# Exploring an antibody interface with ProX

The target is the prolyl-tRNA editing protein ProX from the Asgard group.

Target sequence: MEPALAAWLEENGVEYKIHTHPAVFTAAEAKIHCSHIPGLHCKNLFLKEKDTENFYLVTIPADQRLDIKSLRSKLKSAHLTFANEEDLEKYLGLTKGAVSPLGLVNDKTNKVVIVLEEIVWEANKVTFHPNINTKTLELSKDSFHRFIKNTGNRLLVLDL

Starting antibody Fv, each chain numbered sequentially: VH: QVQLQESGPGLVKPSETLSLTCTVSGFSISKLLLDWIRQPPGKGLEWIGVIGVKGITLYNSALRSRVSITKDTSKNQFSLKLSSVTAADTAVYYCASSIVEGPKFQGPMEYWGQGTLVTVSS VL: DVVMTQSPLSLPVTLGQPASISCKSSQSLDDYGYGIGLYWFLQRPGQSPRRLIYLVSNRDSGVPDRFSGSGSGTDFTLKISRVEAEDVGVYYCLQSSDDEYTFGGGTKVEIK

Backbone model:
């Protein structure tokens, strides 16, 4: 786990359990190596409203696929595209394969809008990679809610 | 170096169970992703399934009801069972693996066996 | 189910000339939070398949730099900058997802 993230979680009273596993680069590898870990497994999409500086980090259950056209309608946004690697590093301090809400600790200007599928927000336990693909954090509902609150980023909870 | 060798009967009767074993040498299967793939004569590759280090499996949806992949760490072997076979299951069967330990890239089917032909015929 | 469609099915090439193979998925392989599980294999005549490219664009060890992979979404390409005699065989793409892995139908590369 990145030392800055670990320090932030401790400072903000966010409790977690940590699991170590083989590196995961794809959703298939995450299922094979991580699906024994308790909690809702998630996947995360970092999206940009085309021709703007409006960014959304969308979190859904790992076995769900996002209908981006439906999301665009619910956000009342212009065309959405996937953010490029430059934007991912700039706003979340992340590379592909490690995208999660935990990267929001790096969003110093609170530019990114957090979009959570309702099931993720209401889950008793959620799991995310802590900015490294060899570890998975297990967070309770209260810990995840505390994390999101303490980021200061705008939150939308949607039925996706 | 990871080496894989398929073994088992080359002829299976229709409605019976196809059973193959892959013997792995040069590395412990406890640290490998392990796949089965097949290729009907003159046709393309078809993935059958994978078993991970924790024993979690993924299977081809078309075969899922008939397929079982298991491993035996003490023998450094993993096995394929395909039940209720027909002539359509005639193929060269390959085992394949990838190392999941360490910082090197991981992904499926880094190392392959030589393949073994299994014919389903009455 | 994700269906992988390769084109062309047969690709006659001249030695020393470039070659390009297309692989198209029935749905986007973009799985953000994770890398795109897209791989390329070569099966030479009478041999087992050999992995060439992992995660869209990364060459496996010992694969010559004349091979390159690219793509995103539904469209993926394998390029050979200068075809050599040893490059003949059938090329397969593979997608991996949290549901299953799927091979493309293959592209046979031959020297004309």
């Amino acid at each position: 786990m990145e030392p800055a993230l670990a320090a932030w979680l401790e400072e903000n009273g966010v409790e977690y359990k940590i699991h170590t596993h083989p590196a995961v680069f794809t959703a298939a590898e995450a299922k094979i190596h991580c699906s024994h870990i308790p909690g809702l497994h998630c996947k995360n999409l970092f999206l940009k409203e085309k021709d703007t500086e409006n960014f959304y980090l969308v979190t859904i259950p790992a076995d769900q696929r996002l209908d981006i056209k439906s999301l665009r309608s619910k956000l009342k946004s212009a065309h959405l595209t996937f953010a490029n690697e430059e934007d991912l590093e700039k706003y979340l301090g992340l590379t592909k394969g490690a995208v999660s809400p935990l990267g929001l600790v790096n969003d110093k200007t609170n530019k990114v809008v957090i979009v959570l599928e309702e099931i993720v927000w209401e889950a008793n336990k959620v799991t995310f990679h802590p900015n490294i693909n060899t570890k998975t954090l297990e967070l309770s509902k209260d810990s995840f809610h505390r994390f999101i609150k303490n980021t200061g980023n705008r939150l939308l909870v949607l039925d996706l | 170096q990871v080496q894989l060798q398929e073994s088992g009967p080359g002829l299976v009767k229709p409605s019976e169970t196809l059973s193959l074993t892959c013997t792995v040498s040069g590395f412990s299967i406890s640290k490998l992703l392990l796949d089965w793939i097949r290729q009907p004569p003159g046709k393309g590759l078809e993935w059958i399934g994978v078993i991970g280090v924790k024993g979690i499996t993924l299977y081809n949806s078309a075969l899922r009801s008939r397929v079982s992949i298991t491993k035996d760490t003490s023998k450094n072997q993993f096995s394929l069972k395909l039940s209720s076979v027909t002539a359509a299951d005639t193929a060269v069967y390959y085992c394949a693996s990838s190392i999941v330990e360490g910082p090197k890239f991981q992904g499926p089917m880094e190392y392959w066996g030589q393949g073994t032909l299994v014919t389903v015929s009455s | 189910d994700v269906v992988m469609t390769q084109s062309p099915l047969s690709l006659p090439v001249t030695l020393g000339q470039p070659a390009s193979i297309s692989c198209k998925s029935s749905q986007s392989l973009d799985d953000y939070g994770y890398g795109i599980g897209l791989y390329w294999f070569l099966q030479r005549p009478g041999q087992s398949p050999r992995r060439l490219i992992y995660l869209v664009s990364n060459r496996d060890s010992g694969v010559p730099d004349r091979f390159s992979g690219s793509g995103s979404g539904t469209d993926f390409t394998l390029k050979i900058s200068r075809v050599e005699a040893e490059d003949v065989g059938v090329y397969y793409c593979l997608q991996s997802s949290d549901d299953e892995y799927t091979f493309g139908g293959g592209t046979k590369v031959e020297i004309k």

Every structure and binding outcome discussed here is computed rather than measured.

## Round 1: heavy-chain Ile56 to Arg

Heavy-chain Ile56, in CDR-H2, rests against target Ile32 and His36. With Arg here, does the antibody gain or lose affinity relative to its parent, the best design so far?

Result: It loses a great deal of predicted affinity, and the starting design remains the parent. No reliable bound structure emerges, so we can only suspect that a long, charged side chain fits poorly.

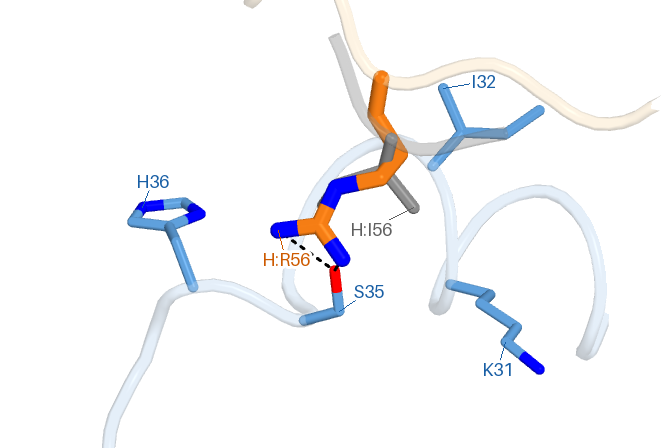
Heavy-chain Ile56 to Arg, with the old side chain gray, the new one orange, and target Lys31, Ile32, Ser35 and His36 blue. In every panel, a dashed line is a polar contact in that particular model; the text counts only contacts that most of the models share.

## Round 2: light-chain Tyr34 to Ala

Light-chain Tyr34, in CDR-L1, nestles among target Phe25, Thr26, Ala27, Ala30 and His129, hydrogen bonding to the histidine. How does trimming it to Ala change binding?

Result: It erodes predicted binding. Ala only grazes target Phe25, Thr26 and Gly97, probably leaving the ring's space empty. Neighboring light-chain Gly33 loses its backbone hydrogen bond to target Asn44.

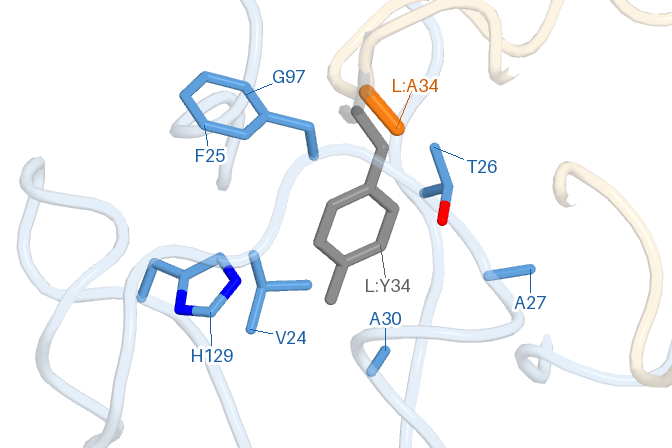
Light-chain Tyr34 to Ala, with target Phe25, Thr26 and His129.

## Round 3: light-chain Tyr34 to Ile

Take the same tyrosine, lying against target Phe25 and His129. True or false: Ile here would favor binding.

Result: False; predicted binding falls sharply. Ile packs against target Phe25 and Thr26 but misses His129, and the bond to target Asn44 again disappears. A branched hydrocarbon seems a poor substitute for the flat ring.

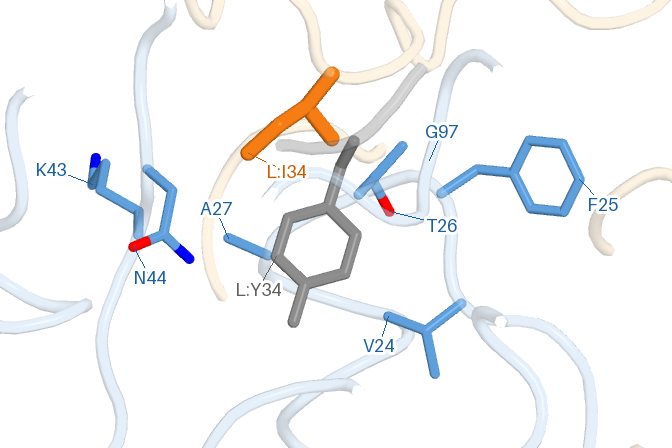
Light-chain Tyr34 to Ile, with target Phe25, Thr26 and Asn44.

## Round 4: light-chain Tyr34 to Gln

This tyrosine hydrogen bonds to target His129, and Gln also has a polar tip. Could that mutation strengthen binding?

Result: No, modelled binding weakens. Gln merely brushes target Phe25 and Lys96. New backbone hydrogen bonds from CDR-L3 apparently cannot make up for the missing ring and the bond lost at target Asn44.

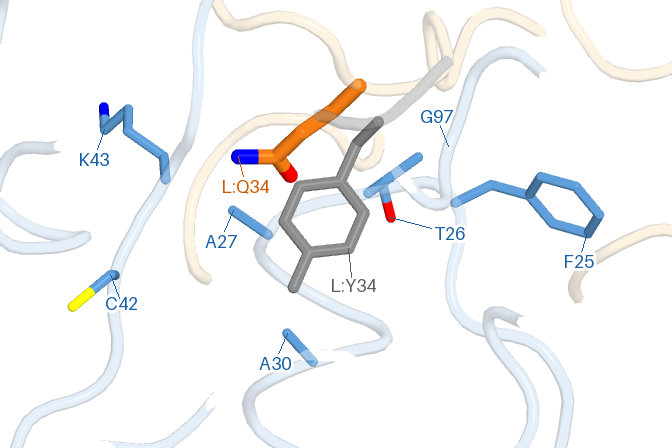
Light-chain Tyr34 to Gln, with target Phe25, Thr26 and Ala27.

## Round 5: light-chain Ser96 to Lys

Light-chain Ser96, in CDR-L3, lightly touches target Thr26 and Ala28. Can you tell whether Lys raises or lowers affinity?

Result: It lowers predicted affinity greatly. Lys may be too large for this spot, but the modelled complex is too uncertain to show why.

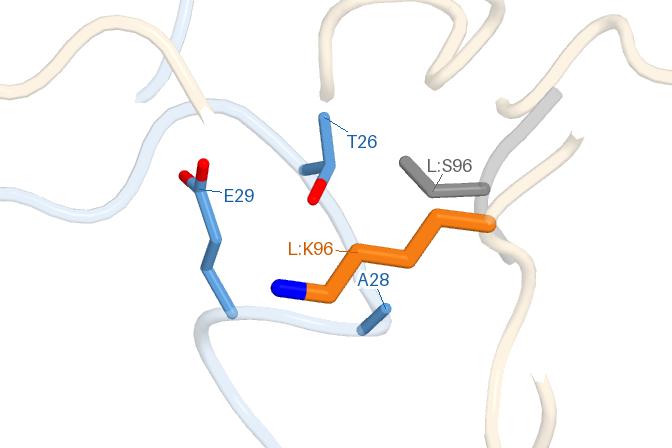
Light-chain Ser96 to Lys, with target Thr26, Ala28 and Glu29.

## Round 6: heavy-chain Gln106 to Ser

Heavy-chain Gln106, in CDR-H3, skims target Phe25 and Glu29. What does Ser do to binding?

Result: It weakens computed binding. Ser makes no consistent contact, and light-chain Tyr34 lets go of target His129. Gln may therefore support the interface indirectly.

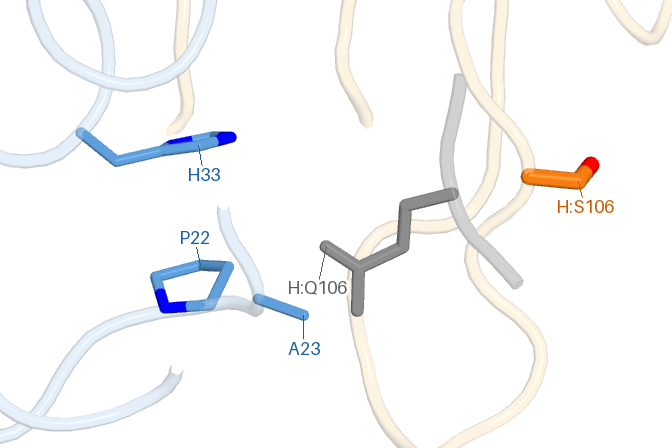
Heavy-chain Gln106 to Ser, with target Pro22, Ala23 and His33.

## Round 7: light-chain Tyr32 to Ile

Light-chain Tyr32, in CDR-L1, lies on target Leu45 and Phe82, and its backbone hydrogen bonds to that of target Asn44. True or false: Ile would improve on the parent.

Result: False; predicted binding is about the same. Ile just reaches target Ala27 and Lys43, and the loop loses its bonds to target Asn44 and His129. The contacts do not explain why this costs so little.

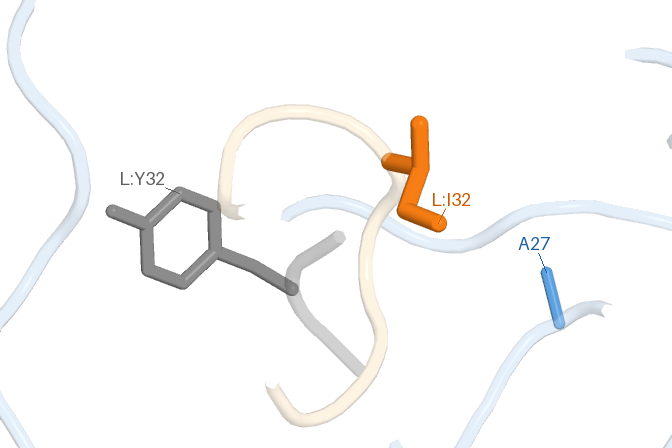
Light-chain Tyr32 to Ile near target Ala27, with the parent overlaid on the new pose.

## Round 8: heavy-chain Phe105 to Tyr

Heavy-chain Phe105, in CDR-H3, leans on target Phe25. Could Tyr, with its extra hydroxyl, boost binding?

Result: No, binding is expected to stay level, and Phe is retained. Tyr keeps that contact while packing against and hydrogen bonding to target Glu29. The new bond may simply replace bonds to water.

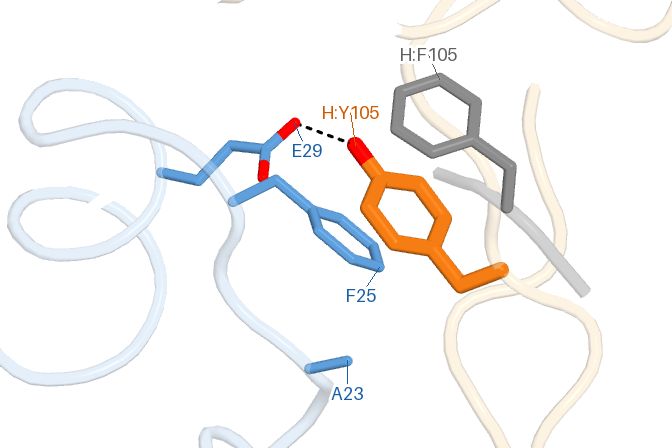
Heavy-chain Phe105 to Tyr, with target Ala23, Phe25 and Glu29.

## Round 9: heavy-chain Leu33 to Ile

Heavy-chain Leu33, in CDR-H1, presses against target Ile32. Does the Ile variant gain or lose affinity?

Result: Neither, by prediction. The new side chain only grazes target Ile32 and His33, suggesting that close packing from this position matters little.

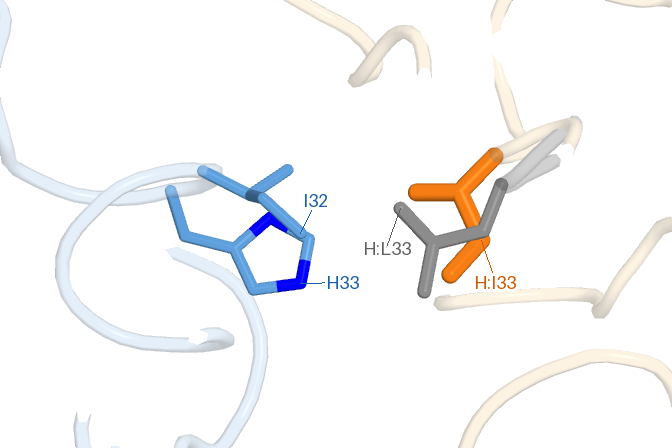
Heavy-chain Leu33 to Ile, with target Ile32 and His33.

## Round 10: heavy-chain Val100 to Phe

Heavy-chain Val100, in CDR-H3, sits against target Pro22 and His33. How does enlarging it to Phe affect binding?

Result: It severely erodes predicted binding. Phe keeps both contacts and adds target Val24, but heavy-chain Leu33 comes off target Ile32. The ring may wedge the surfaces apart.

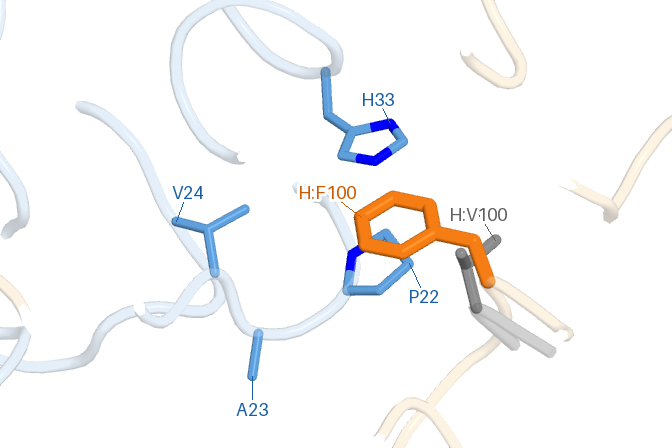
Heavy-chain Val100 to Phe, with target Pro22, Val24 and His33.

## Round 11: heavy-chain Ile56 to Thr

Return to heavy-chain Ile56, which touches target Ile32 and His36. True or false: Thr would favor binding.

Result: True; predicted binding improves, and this variant becomes the parent. Thr holds on to target Ile32 but no longer packs against His36. Compared with Ile or Arg, a small, partly polar side chain may better suit this mixed hydrophobic and polar surface.

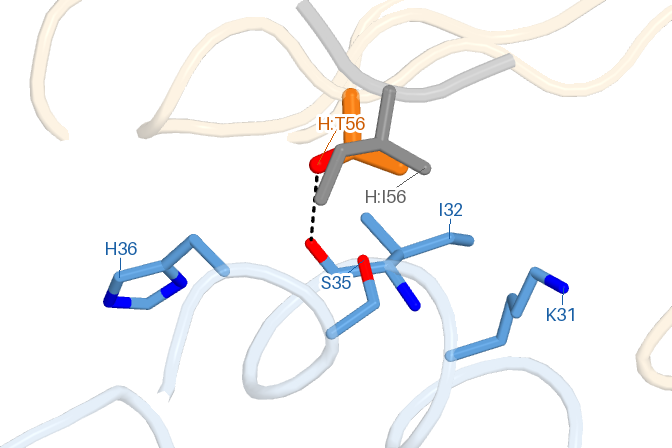
Heavy-chain Ile56 to Thr, with target Ile32, Ser35 and His36.

## Round 12: heavy-chain Phe105 to Tyr

In the new parent, heavy-chain Phe105 meets both target Phe25 and Glu29. Could Tyr strengthen binding in this setting?

Result: No, modelled binding again holds steady, and Phe stays. The hydrogen bond to target Glu29 forms, perhaps offset by lost light-chain contacts with target Leu45 and Gly97.

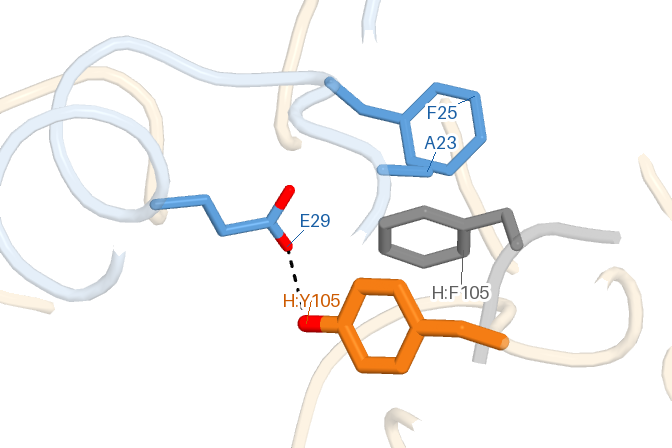
Heavy-chain Phe105 to Tyr, beside target Ala23, Phe25 and Glu29.

## Round 13: heavy-chain Lys54 to Leu

Heavy-chain Lys54, in CDR-H2, lies against target His36. Would you expect Leu to raise or lower affinity?

Result: Neither; predicted affinity is similar, and the parent stands. However, the antibody docks differently, placing Leu against target Asn54, Tyr56 and Val113. We therefore learn little about how Leu suits the original site.

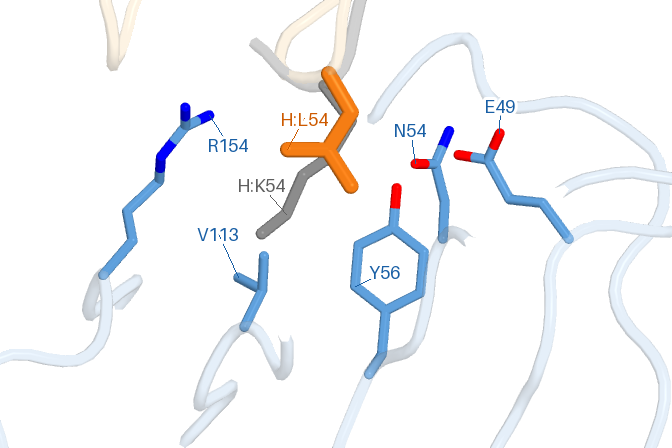
Heavy-chain Lys54 to Leu near target Asn54, Tyr56 and Val113, with the parent overlaid on the new pose.

## Round 14: heavy-chain Lys54 to Tyr

Start again from that lysine against target His36. Briefly, how does Tyr change binding?

Result: It boosts predicted binding and joins heavy-chain Thr56 in the new parent. Tyr retains target His36 and adds His21, Pro22 and His33. A broad, neutral ring plausibly fits this cluster of histidine and proline rings better than a flexible, charged chain.

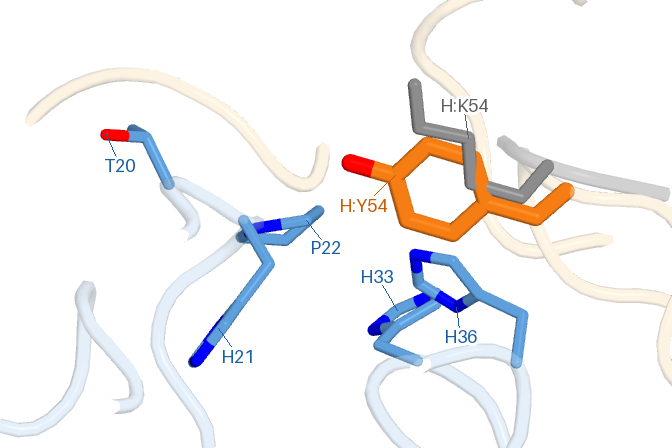
Heavy-chain Lys54 to Tyr, with target His21, Pro22, His33 and His36.

## Round 15: light-chain Tyr34 to Phe

Light-chain Tyr34 retains its original contacts, including the bond to target His129, and now also touches target Gly97. True or false: Phe, which lacks the hydroxyl, would favor binding.

Result: False; computed binding declines. The ring still meets target Phe25, Thr26, Ala27 and Ala30 but loses Gly97 and His129. The hydroxyl appears to matter, although Round 7 cautions against crediting its hydrogen bond alone.

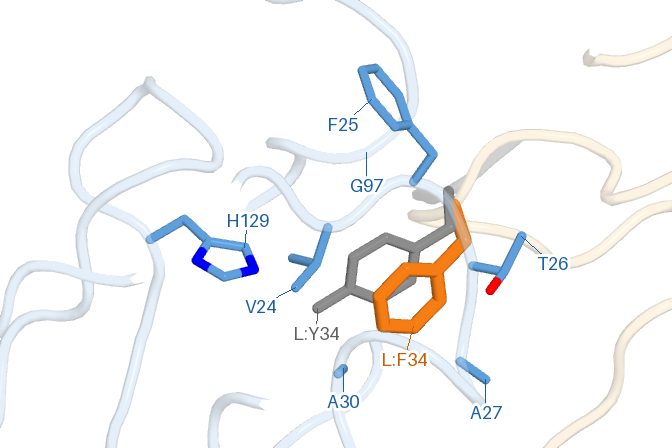
Light-chain Tyr34 to Phe, with target Phe25, Gly97 and His129.

## Round 16: light-chain Tyr32 to Glu

Light-chain Tyr32 now rests on target Lys43, Leu45 and Phe82. Could negatively charged Glu tighten binding?

Result: No, predicted binding stays level. Glu touches target Ala27 and forms salt bridges with target Lys43 and Arg65, the latter also pairing with light-chain Asp31. These gains may only balance the lost aromatic packing and the cost of taking charges out of water.

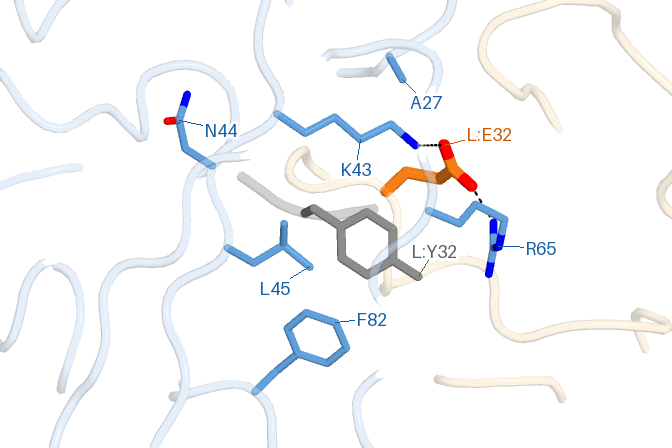
Light-chain Tyr32 to Glu, with target Lys43, Leu45, Arg65 and Phe82.

## Round 17: light-chain Asp98 to Thr

Light-chain Asp98, in CDR-L3, contacts target Ala27 and hydrogen bonds through its backbone to target Lys31. Is affinity gained or lost with Thr?

Result: Neither, according to the prediction. Thr only brushes target Ala28, while light-chain Asp99 settles against target Lys31, possibly compensating.

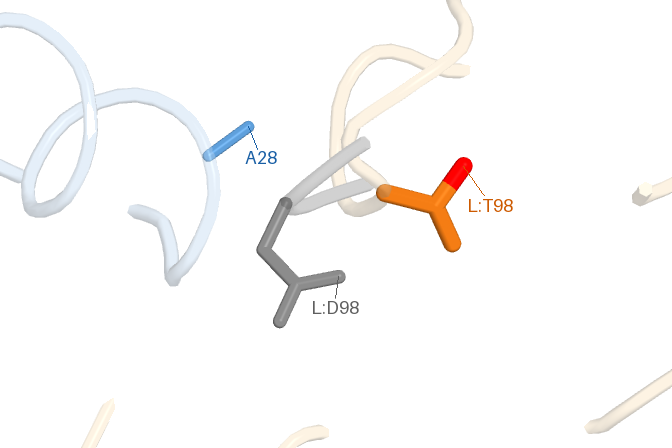
Light-chain Asp98 to Thr near target Ala28, with the parent overlaid on the new pose.

## What ProX wants from a binder

The best design carries two heavy-chain mutations, Ile56 to Thr and Lys54 to Tyr. It is predicted to bind far better than the starting antibody, with a confidently modelled interface.

Final sequence: VH: QVQLQESGPGLVKPSETLSLTCTVSGFSISKLLLDWIRQPPGKGLEWIGVIGVYGTTLYNSALRSRVSITKDTSKNQFSLKLSSVTAADTAVYYCASSIVEGPKFQGPMEYWGQGTLVTVSS VL: DVVMTQSPLSLPVTLGQPASISCKSSQSLDDYGYGIGLYWFLQRPGQSPRRLIYLVSNRDSGVPDRFSGSGSGTDFTLKISRVEAEDVGVYYCLQSSDDEYTFGGGTKVEIK

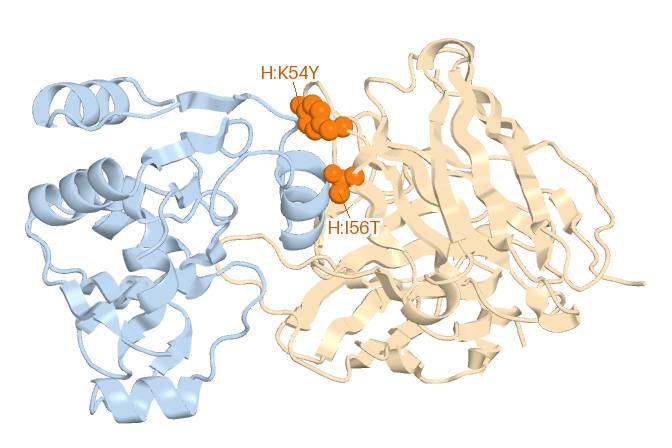
The final complex, with the target pale blue, the antibody pale orange and the mutated side chains as orange spheres.

On the light chain, the predictions favor Tyr34 over every replacement tried, with its ring against target Phe25, Thr26, Ala27 and Ala30 and its hydroxyl at target His129. On the heavy chain, they favor aromatic Tyr54 against target Pro22 and the nearby histidines, with compact Val100 on the same patch. They also favor small, polar heavy-chain Thr56, which in the final model hydrogen bonds to target Ser35 and joins heavy-chain Leu33, Val50 and Leu58 around target Ile32.

Light-chain positions 32 and 98 and heavy-chain positions 33 and 105 tolerate the mutations tried, but extra hydrogen bonds or salt bridges there bring no predicted gain. The predictions argue against long, positively charged side chains at heavy-chain 56 or light-chain 96, a bulky ring at heavy-chain 100, and shortening heavy-chain Gln106 to Ser.